# Side-chain swaps in a minibinder against secondary thiamine-phosphate synthase

The target was a bacterial secondary thiamine-phosphate synthase enzyme.

Target sequence: MQTIQLKTSHKSEMIEITEIVKEAVIRSGVSNGSCIVYSPHTTTGVLLFENVDPNLQRDYLAHMSRLVPKSDRYAHGTNADAHLKSALCGNSVSIPVVDAKLMLGQWQGIFFCEFDGPRDERTLYIKVVNG

Starting binder sequence: SEHRELIYQIAKIHRRTLVRARWREGSGLTAADVFRRKTEFWARLESMSVEELRVLLAELRAAQ

Every structure and binding outcome described here was computed, not measured in an experiment.

## Step 1: R15E and A31L

With R15E and A31L, the binder ranked far lower than the starting design, which remained the running best. On binder helix 1, R15 had formed salt bridges with target E16 and E19, while A31 on helix 2 had rested against target I15. The variant could not be placed reliably. Repulsion between the new glutamate and those target acids was a likely cause, although the bulkier leucine may have contributed.

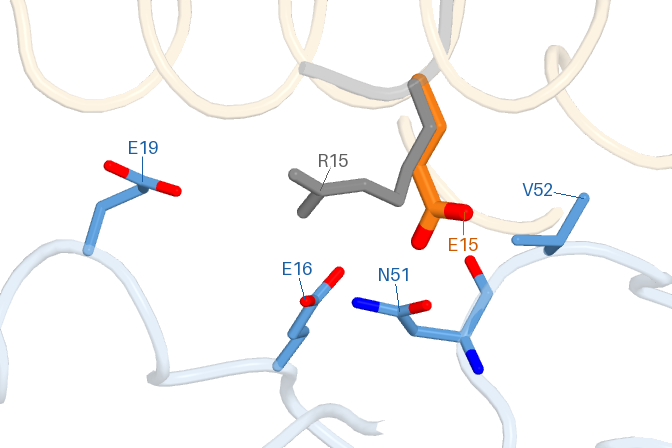
R15E overlaid on the earlier pose near target E16, E19, N51 and V52, with the old side chain gray, the new one orange and target residues blue. Here and below, any dashes link polar atoms that lie close in one sampled model; only those that persist from model to model count as bonds in the text.

## Step 2: F35Q and W42F

The swaps F35Q and W42F made the modelled interaction much weaker and were dropped. On helix 2, F35 had lain across target P54, Q57 and R58; glutamine instead made a hydrogen bond to the P54 backbone. F42 kept tryptophan's contacts with target V52, D53 and P54, but binder K38 lost its hydrogen bond to the backbone of target N51. Together, the swaps probably gave up too much nonpolar surface.

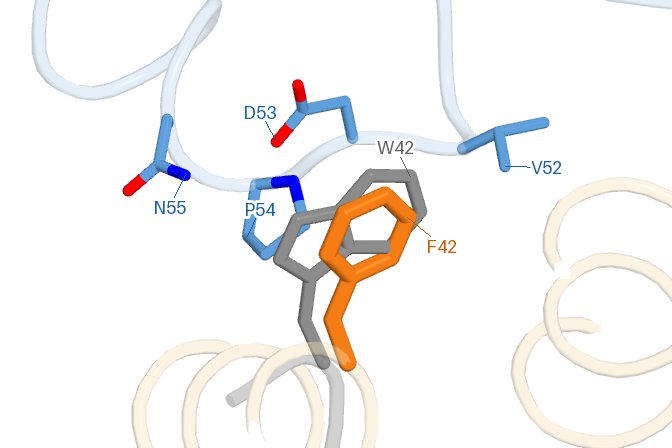
W42F beside target V52, D53, P54 and N55.

## Step 3: Y8D

The single swap Y8D scored far below the running best and was discarded. This helix 1 tyrosine had hydrogen-bonded to target E50 and nestled against E50, V52 and W107. With aspartate, no dependable binding arrangement emerged, plausibly because the ring was gone and a negative charge now faced E50.

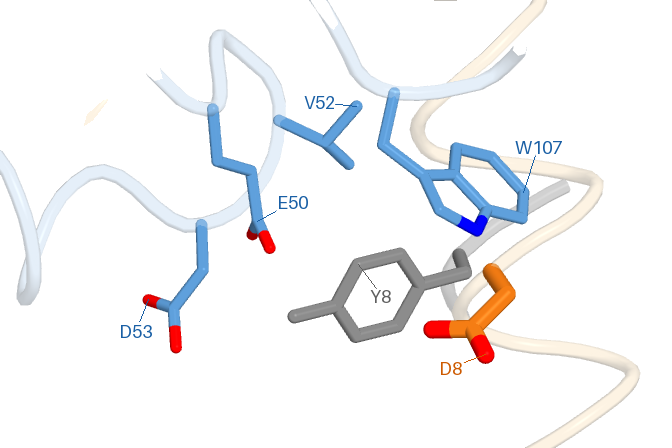
Y8D superimposed on the earlier pose, with target E50, V52, D53 and W107.

## Step 4: F35L

The F35L variant was predicted to bind better and became the running best. Leucine touched target P54, Q57 and R58 just as phenylalanine had, and binder T39, a helical turn away, gained packing and a hydrogen bond with R58. A smaller side chain that was still nonpolar may have let helix 2 settle more closely.

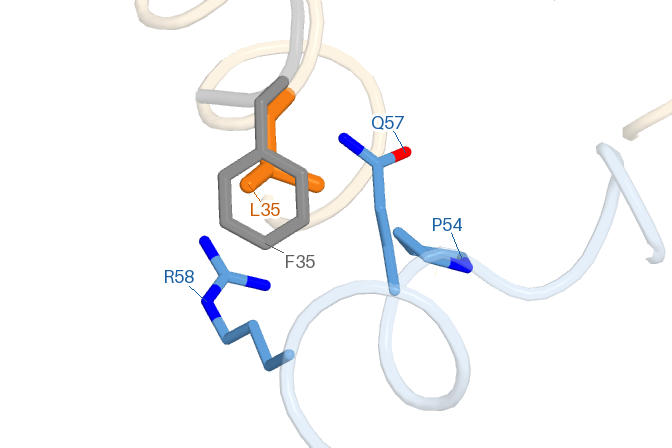
F35L against target P54, Q57 and R58.

## Step 5: V19N

V19N left the ranking essentially unchanged, so the running best kept its valine. That helix 1 residue had been touching target E19, whereas asparagine leaned on target E16 and hydrogen-bonded to it. The new bond may have merely offset the cost of taking an amide out of water.

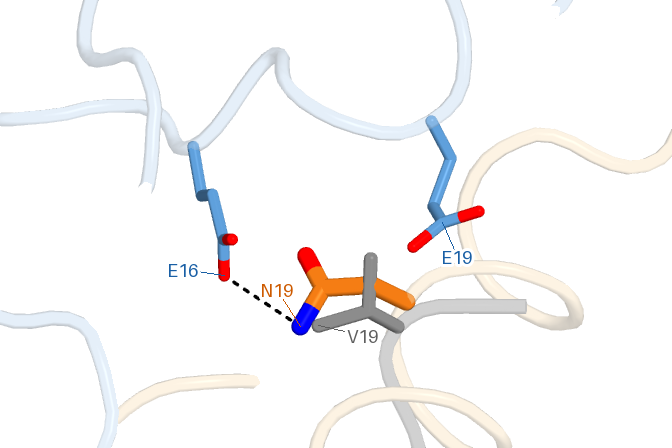
V19N near target E16 and E19.

## Step 6: W23L, T39N and W42A

Combining W23L, T39N and W42A was expected to hurt binding severely, and none was kept. Binder W23 had covered target L6, I15 and I20 while hydrogen-bonding to the E16 backbone. Binder T39 had engaged target R58, and W42 had covered target V52 through P54. The variant's position on the target was uncertain. Losing both large rings probably mattered, but the swaps' effects could not be separated.

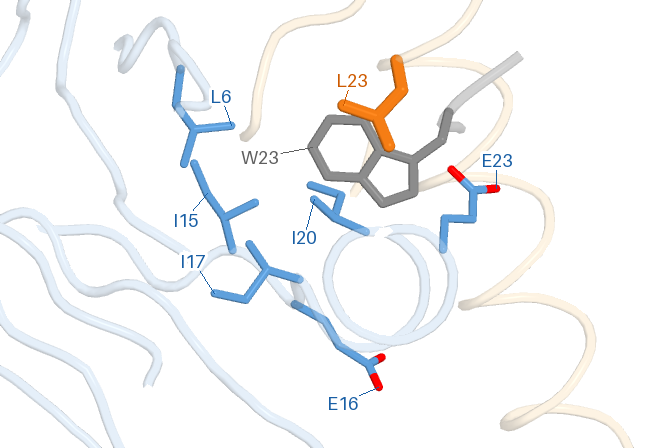
W23L among target L6, I15, E16, I17, I20 and E23.

## Step 7: K12H and R22F

After K12H and R22F, both on helix 1, the modelled interaction grew stronger, and the pair entered the running best. Histidine gave up lysine's hydrogen bond to the backbone of target Q106, kept contact with W107 and added V52. F22 sat against target I15, which arginine had only grazed. Binder V19 and W23 picked up target E16 and I17, respectively, while binder A31 left I15. Better nonpolar coverage by either swap could have explained the gain.

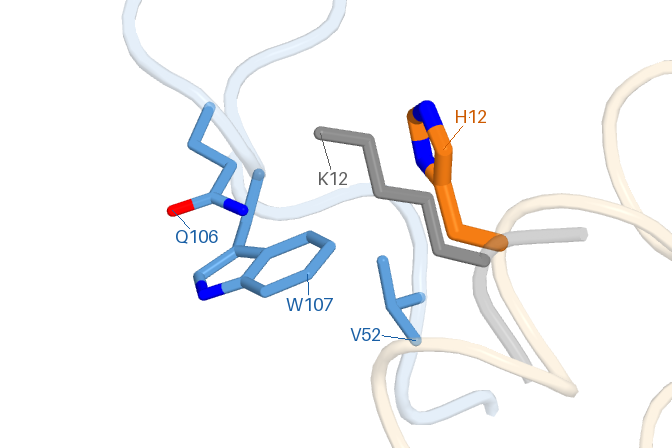
K12H beside target V52, Q106 and W107.

## Step 8: A11I, R15E and A32K

A variant carrying A11I, R15E and A32K ranked far lower and was set aside. Binder A11 and A32 had only brushed target V52 and H10, respectively, whereas R15 had paired with target E16 and E19. As in step 1, no convincing complex was predicted. That cast suspicion on the shared charge reversal without isolating it.

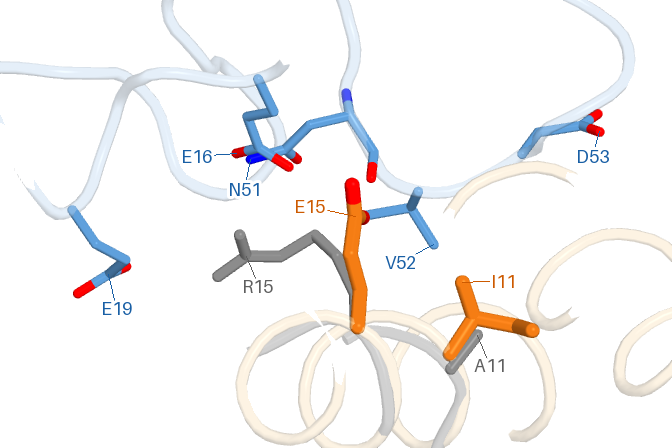
R15E and A11I overlaid on the earlier pose, with target E16, E19, N51, V52 and D53.

## Step 9: R15M, L35Q and W42F

Together, R15M, L35Q and W42F gave a design predicted to bind worse, and the running best stood. Methionine lost arginine's salt bridges and only skimmed the target. Q35 traded leucine's packing for a hydrogen bond to target Q57, while F42 retained tryptophan's partners. Binder K38 and T39 lost their hydrogen bonds, and W23 slipped off target I15. New helix 1 contacts with target E19 apparently did not compensate.

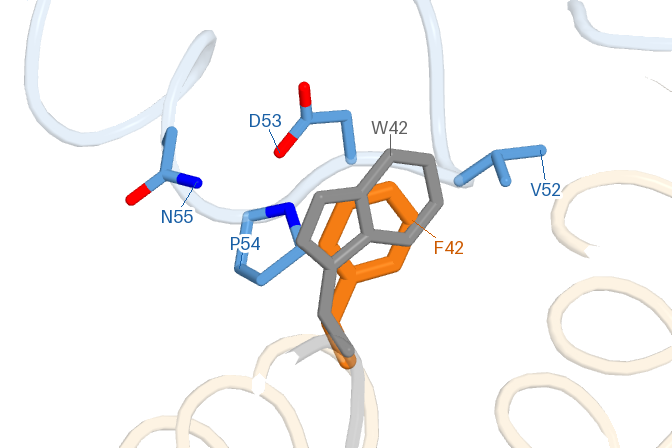
W42F with target V52, D53, P54 and N55.

## Step 10: R15K and L35W

The pair R15K and L35W scored below the running best and was not retained. Lysine preserved the salt bridge to target E16 but not the one to E19. W35 touched target Q57 and R58 and hydrogen-bonded to the P54 backbone, yet binder T39 lost its hold on R58. This reversed the change seen in step 4, suggesting that a large ring at position 35 kept T39 away.

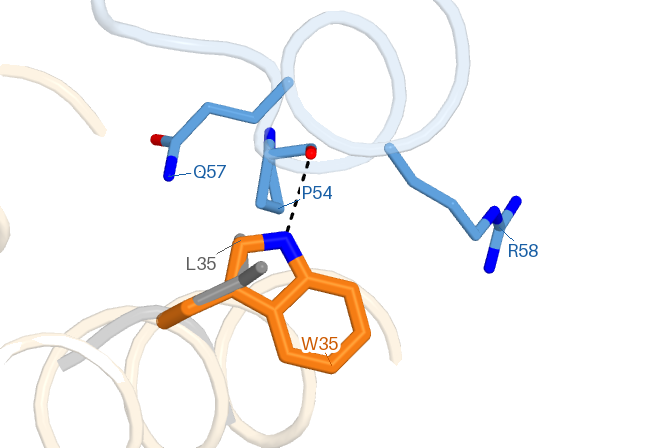
L35W against target P54, Q57 and R58.

## Step 11: R16S

R16S made no appreciable difference to predicted binding and was not adopted. The helix 1 arginine had made only glancing contact with target E19, and serine found no lasting partner, so there was seemingly little to lose.

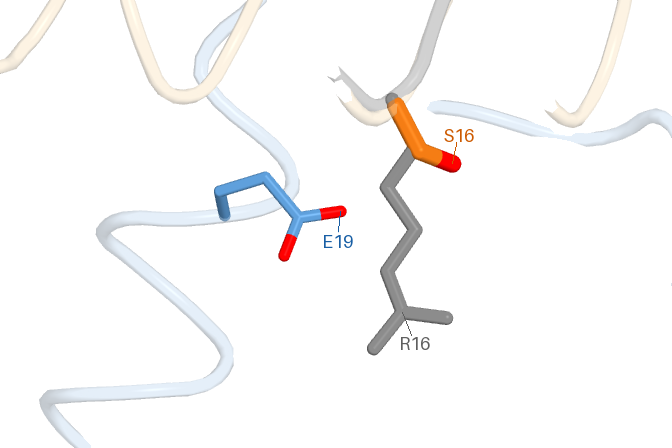
R16S near target E19.

## Step 12: Q9L, V19Q and W42L

With Q9L, V19Q and W42L, the modelled interaction became weaker, and the swaps were dropped. L9 still touched target W107, and Q19 reached target E19 as well as E16. L42, however, scarcely met the surface that tryptophan had covered. Binder H12 gained a hydrogen bond to the target Q106 backbone, but binder R20 lost its salt bridge and W23 its backbone hydrogen bond. Thinner packing at position 42 was one plausible cause.

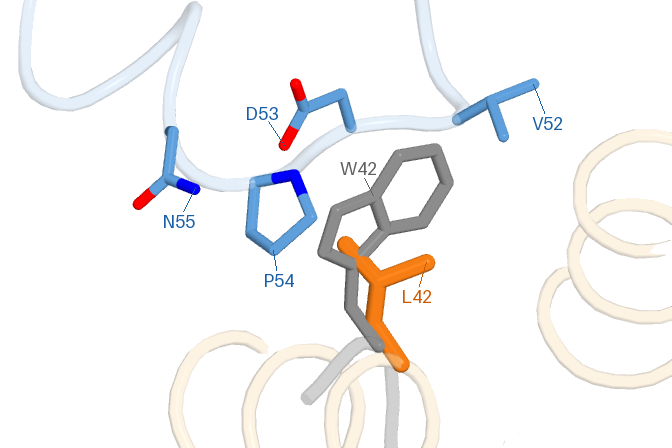
W42L beside target V52, D53, P54 and N55.

## Step 13: R20M, A32H and W42R

The combination of R20M, A32H and W42R was predicted to bind far worse and went no further. Methionine removed the charge that had paired with target E19, and arginine put a charge where tryptophan had covered target V52, D53 and P54. Binder A32 had been peripheral. Either of the first two changes could have been costly, but the complex was too uncertain to show new contacts.

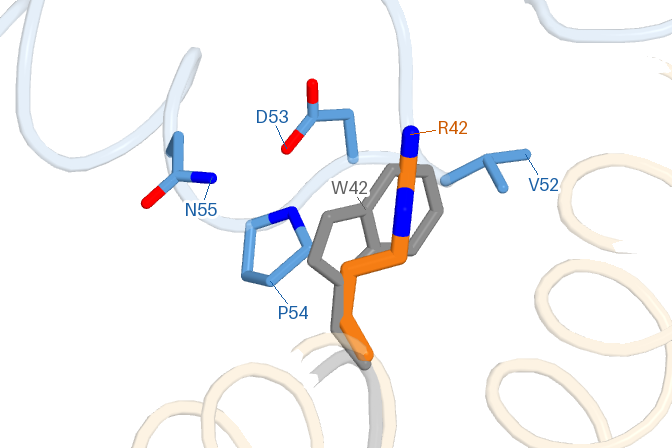
W42R superimposed on the earlier pose, with target V52, D53, P54 and N55.

## Step 14: H12K, K38A and L60K

H12K, K38A and L60K together scored about level with the running best, which stayed in place. K12 recovered its bond to the target Q106 backbone but left V52. A38 still touched target P54 without lysine's bond to the N51 backbone, and position 60 on helix 3 stayed clear of the target. Binder R15 exchanged its salt bridge with target E19 for a hydrogen bond to Q57. Gains and losses may have cancelled.

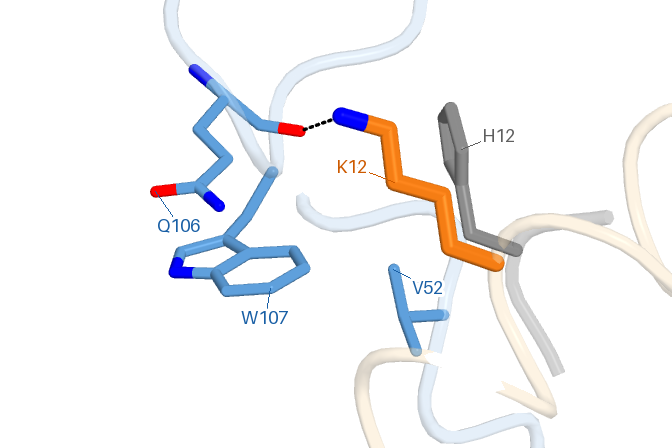
H12K near target V52, Q106 and W107.

## Step 15: Y8H and V19H

Introducing Y8H and V19H sent the design far lower in the ranking, so neither was carried forward. H8 still lay against target V52 and W107 but no longer reached E50. H19 added a hydrogen bond to target E16. Meanwhile, binder R20 lost its salt bridge, and binder R15 came near the like charge of target K22. Alongside step 3, this suggested that tyrosine's reach to E50 mattered, though H19 may have shared the blame.

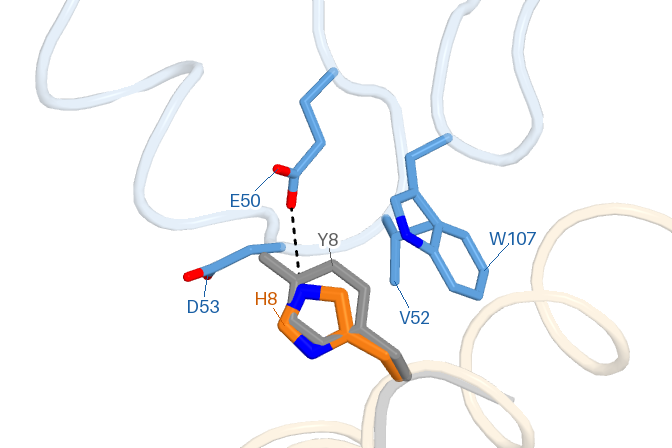
Y8H with target E50, V52, D53 and W107.

## Step 16: I10A, V19N and K38A

The swaps I10A, V19N and K38A ranked higher together and joined the running best. Where valine had simply touched target E16, N19 hydrogen-bonded to the backbone of target E16, T18 and E19. A38 again kept target P54 and lost the N51 bond, while position 10 made no stable contact before or after. Binder R15 gave up its salt bridge to target E19 and bonded to Q57 and the V52 backbone, and binder W23 left target I15.

V19N alone had been neutral in step 5, so context seemed to matter. R15 shifted in both variants containing K38A, and that movement may have made room for the asparagine.

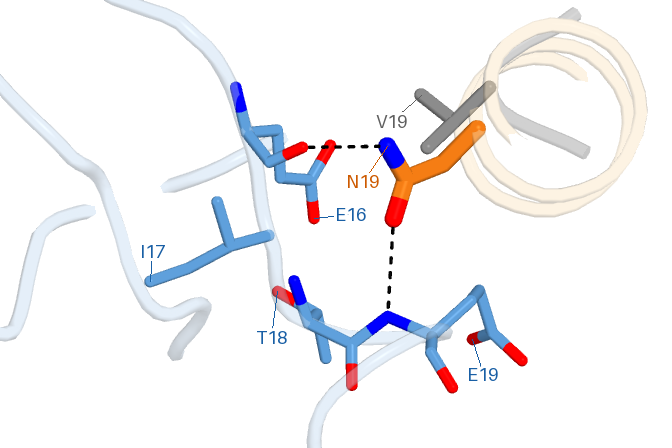
V19N beside target E16, I17, T18 and E19.

## The resulting design and the target's preferences

The step 16 design was the best overall and ranked far higher than the start, with a confidently predicted interface. It carried I10A, K12H, V19N, R22F, F35L and K38A.

Final binder sequence: SEHRELIYQAAHIHRRTLNRAFWREGSGLTAADVLRRATEFWARLESMSVEELRVLLAELRAAQ

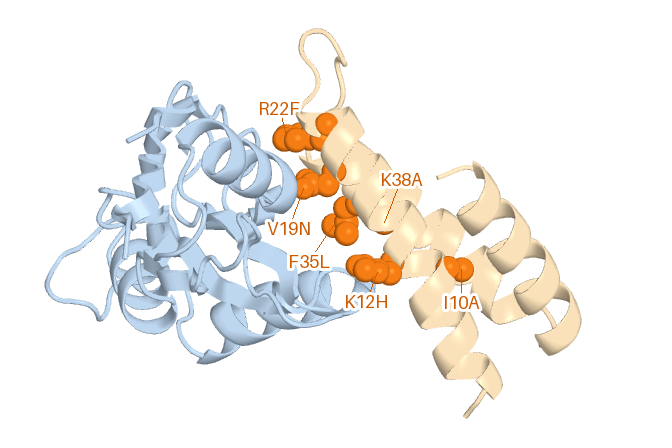
The whole final complex, with the target pale blue, the binder pale orange and side chains that differ from the start as orange spheres.

The predictions favored large aromatic anchors on the binder: Y8 against target E50, V52 and W107; W23 against target I4, L6, I17 and I20; and W42 over target V52 through P54. Of these, only Y8 was tested alone. Binder position 35 did best with a medium-sized nonpolar leucine, which left T39 in reach of target R58. H12 and F22, favored as a pair, added ring contacts with target V52, W107 and I15.

Among the binder's polar residues, the predictions favored arginine at 15, a positive charge at 20 facing target E19 and, in the final context, a short amide at 19 to bond with the target backbone. Positions 10, 16, 38 and 60 appeared tolerant. The predictions disfavored designs with an acid at 8 or 15, histidine at 8, glutamine or a bulky ring at 35, or a replacement for either tryptophan.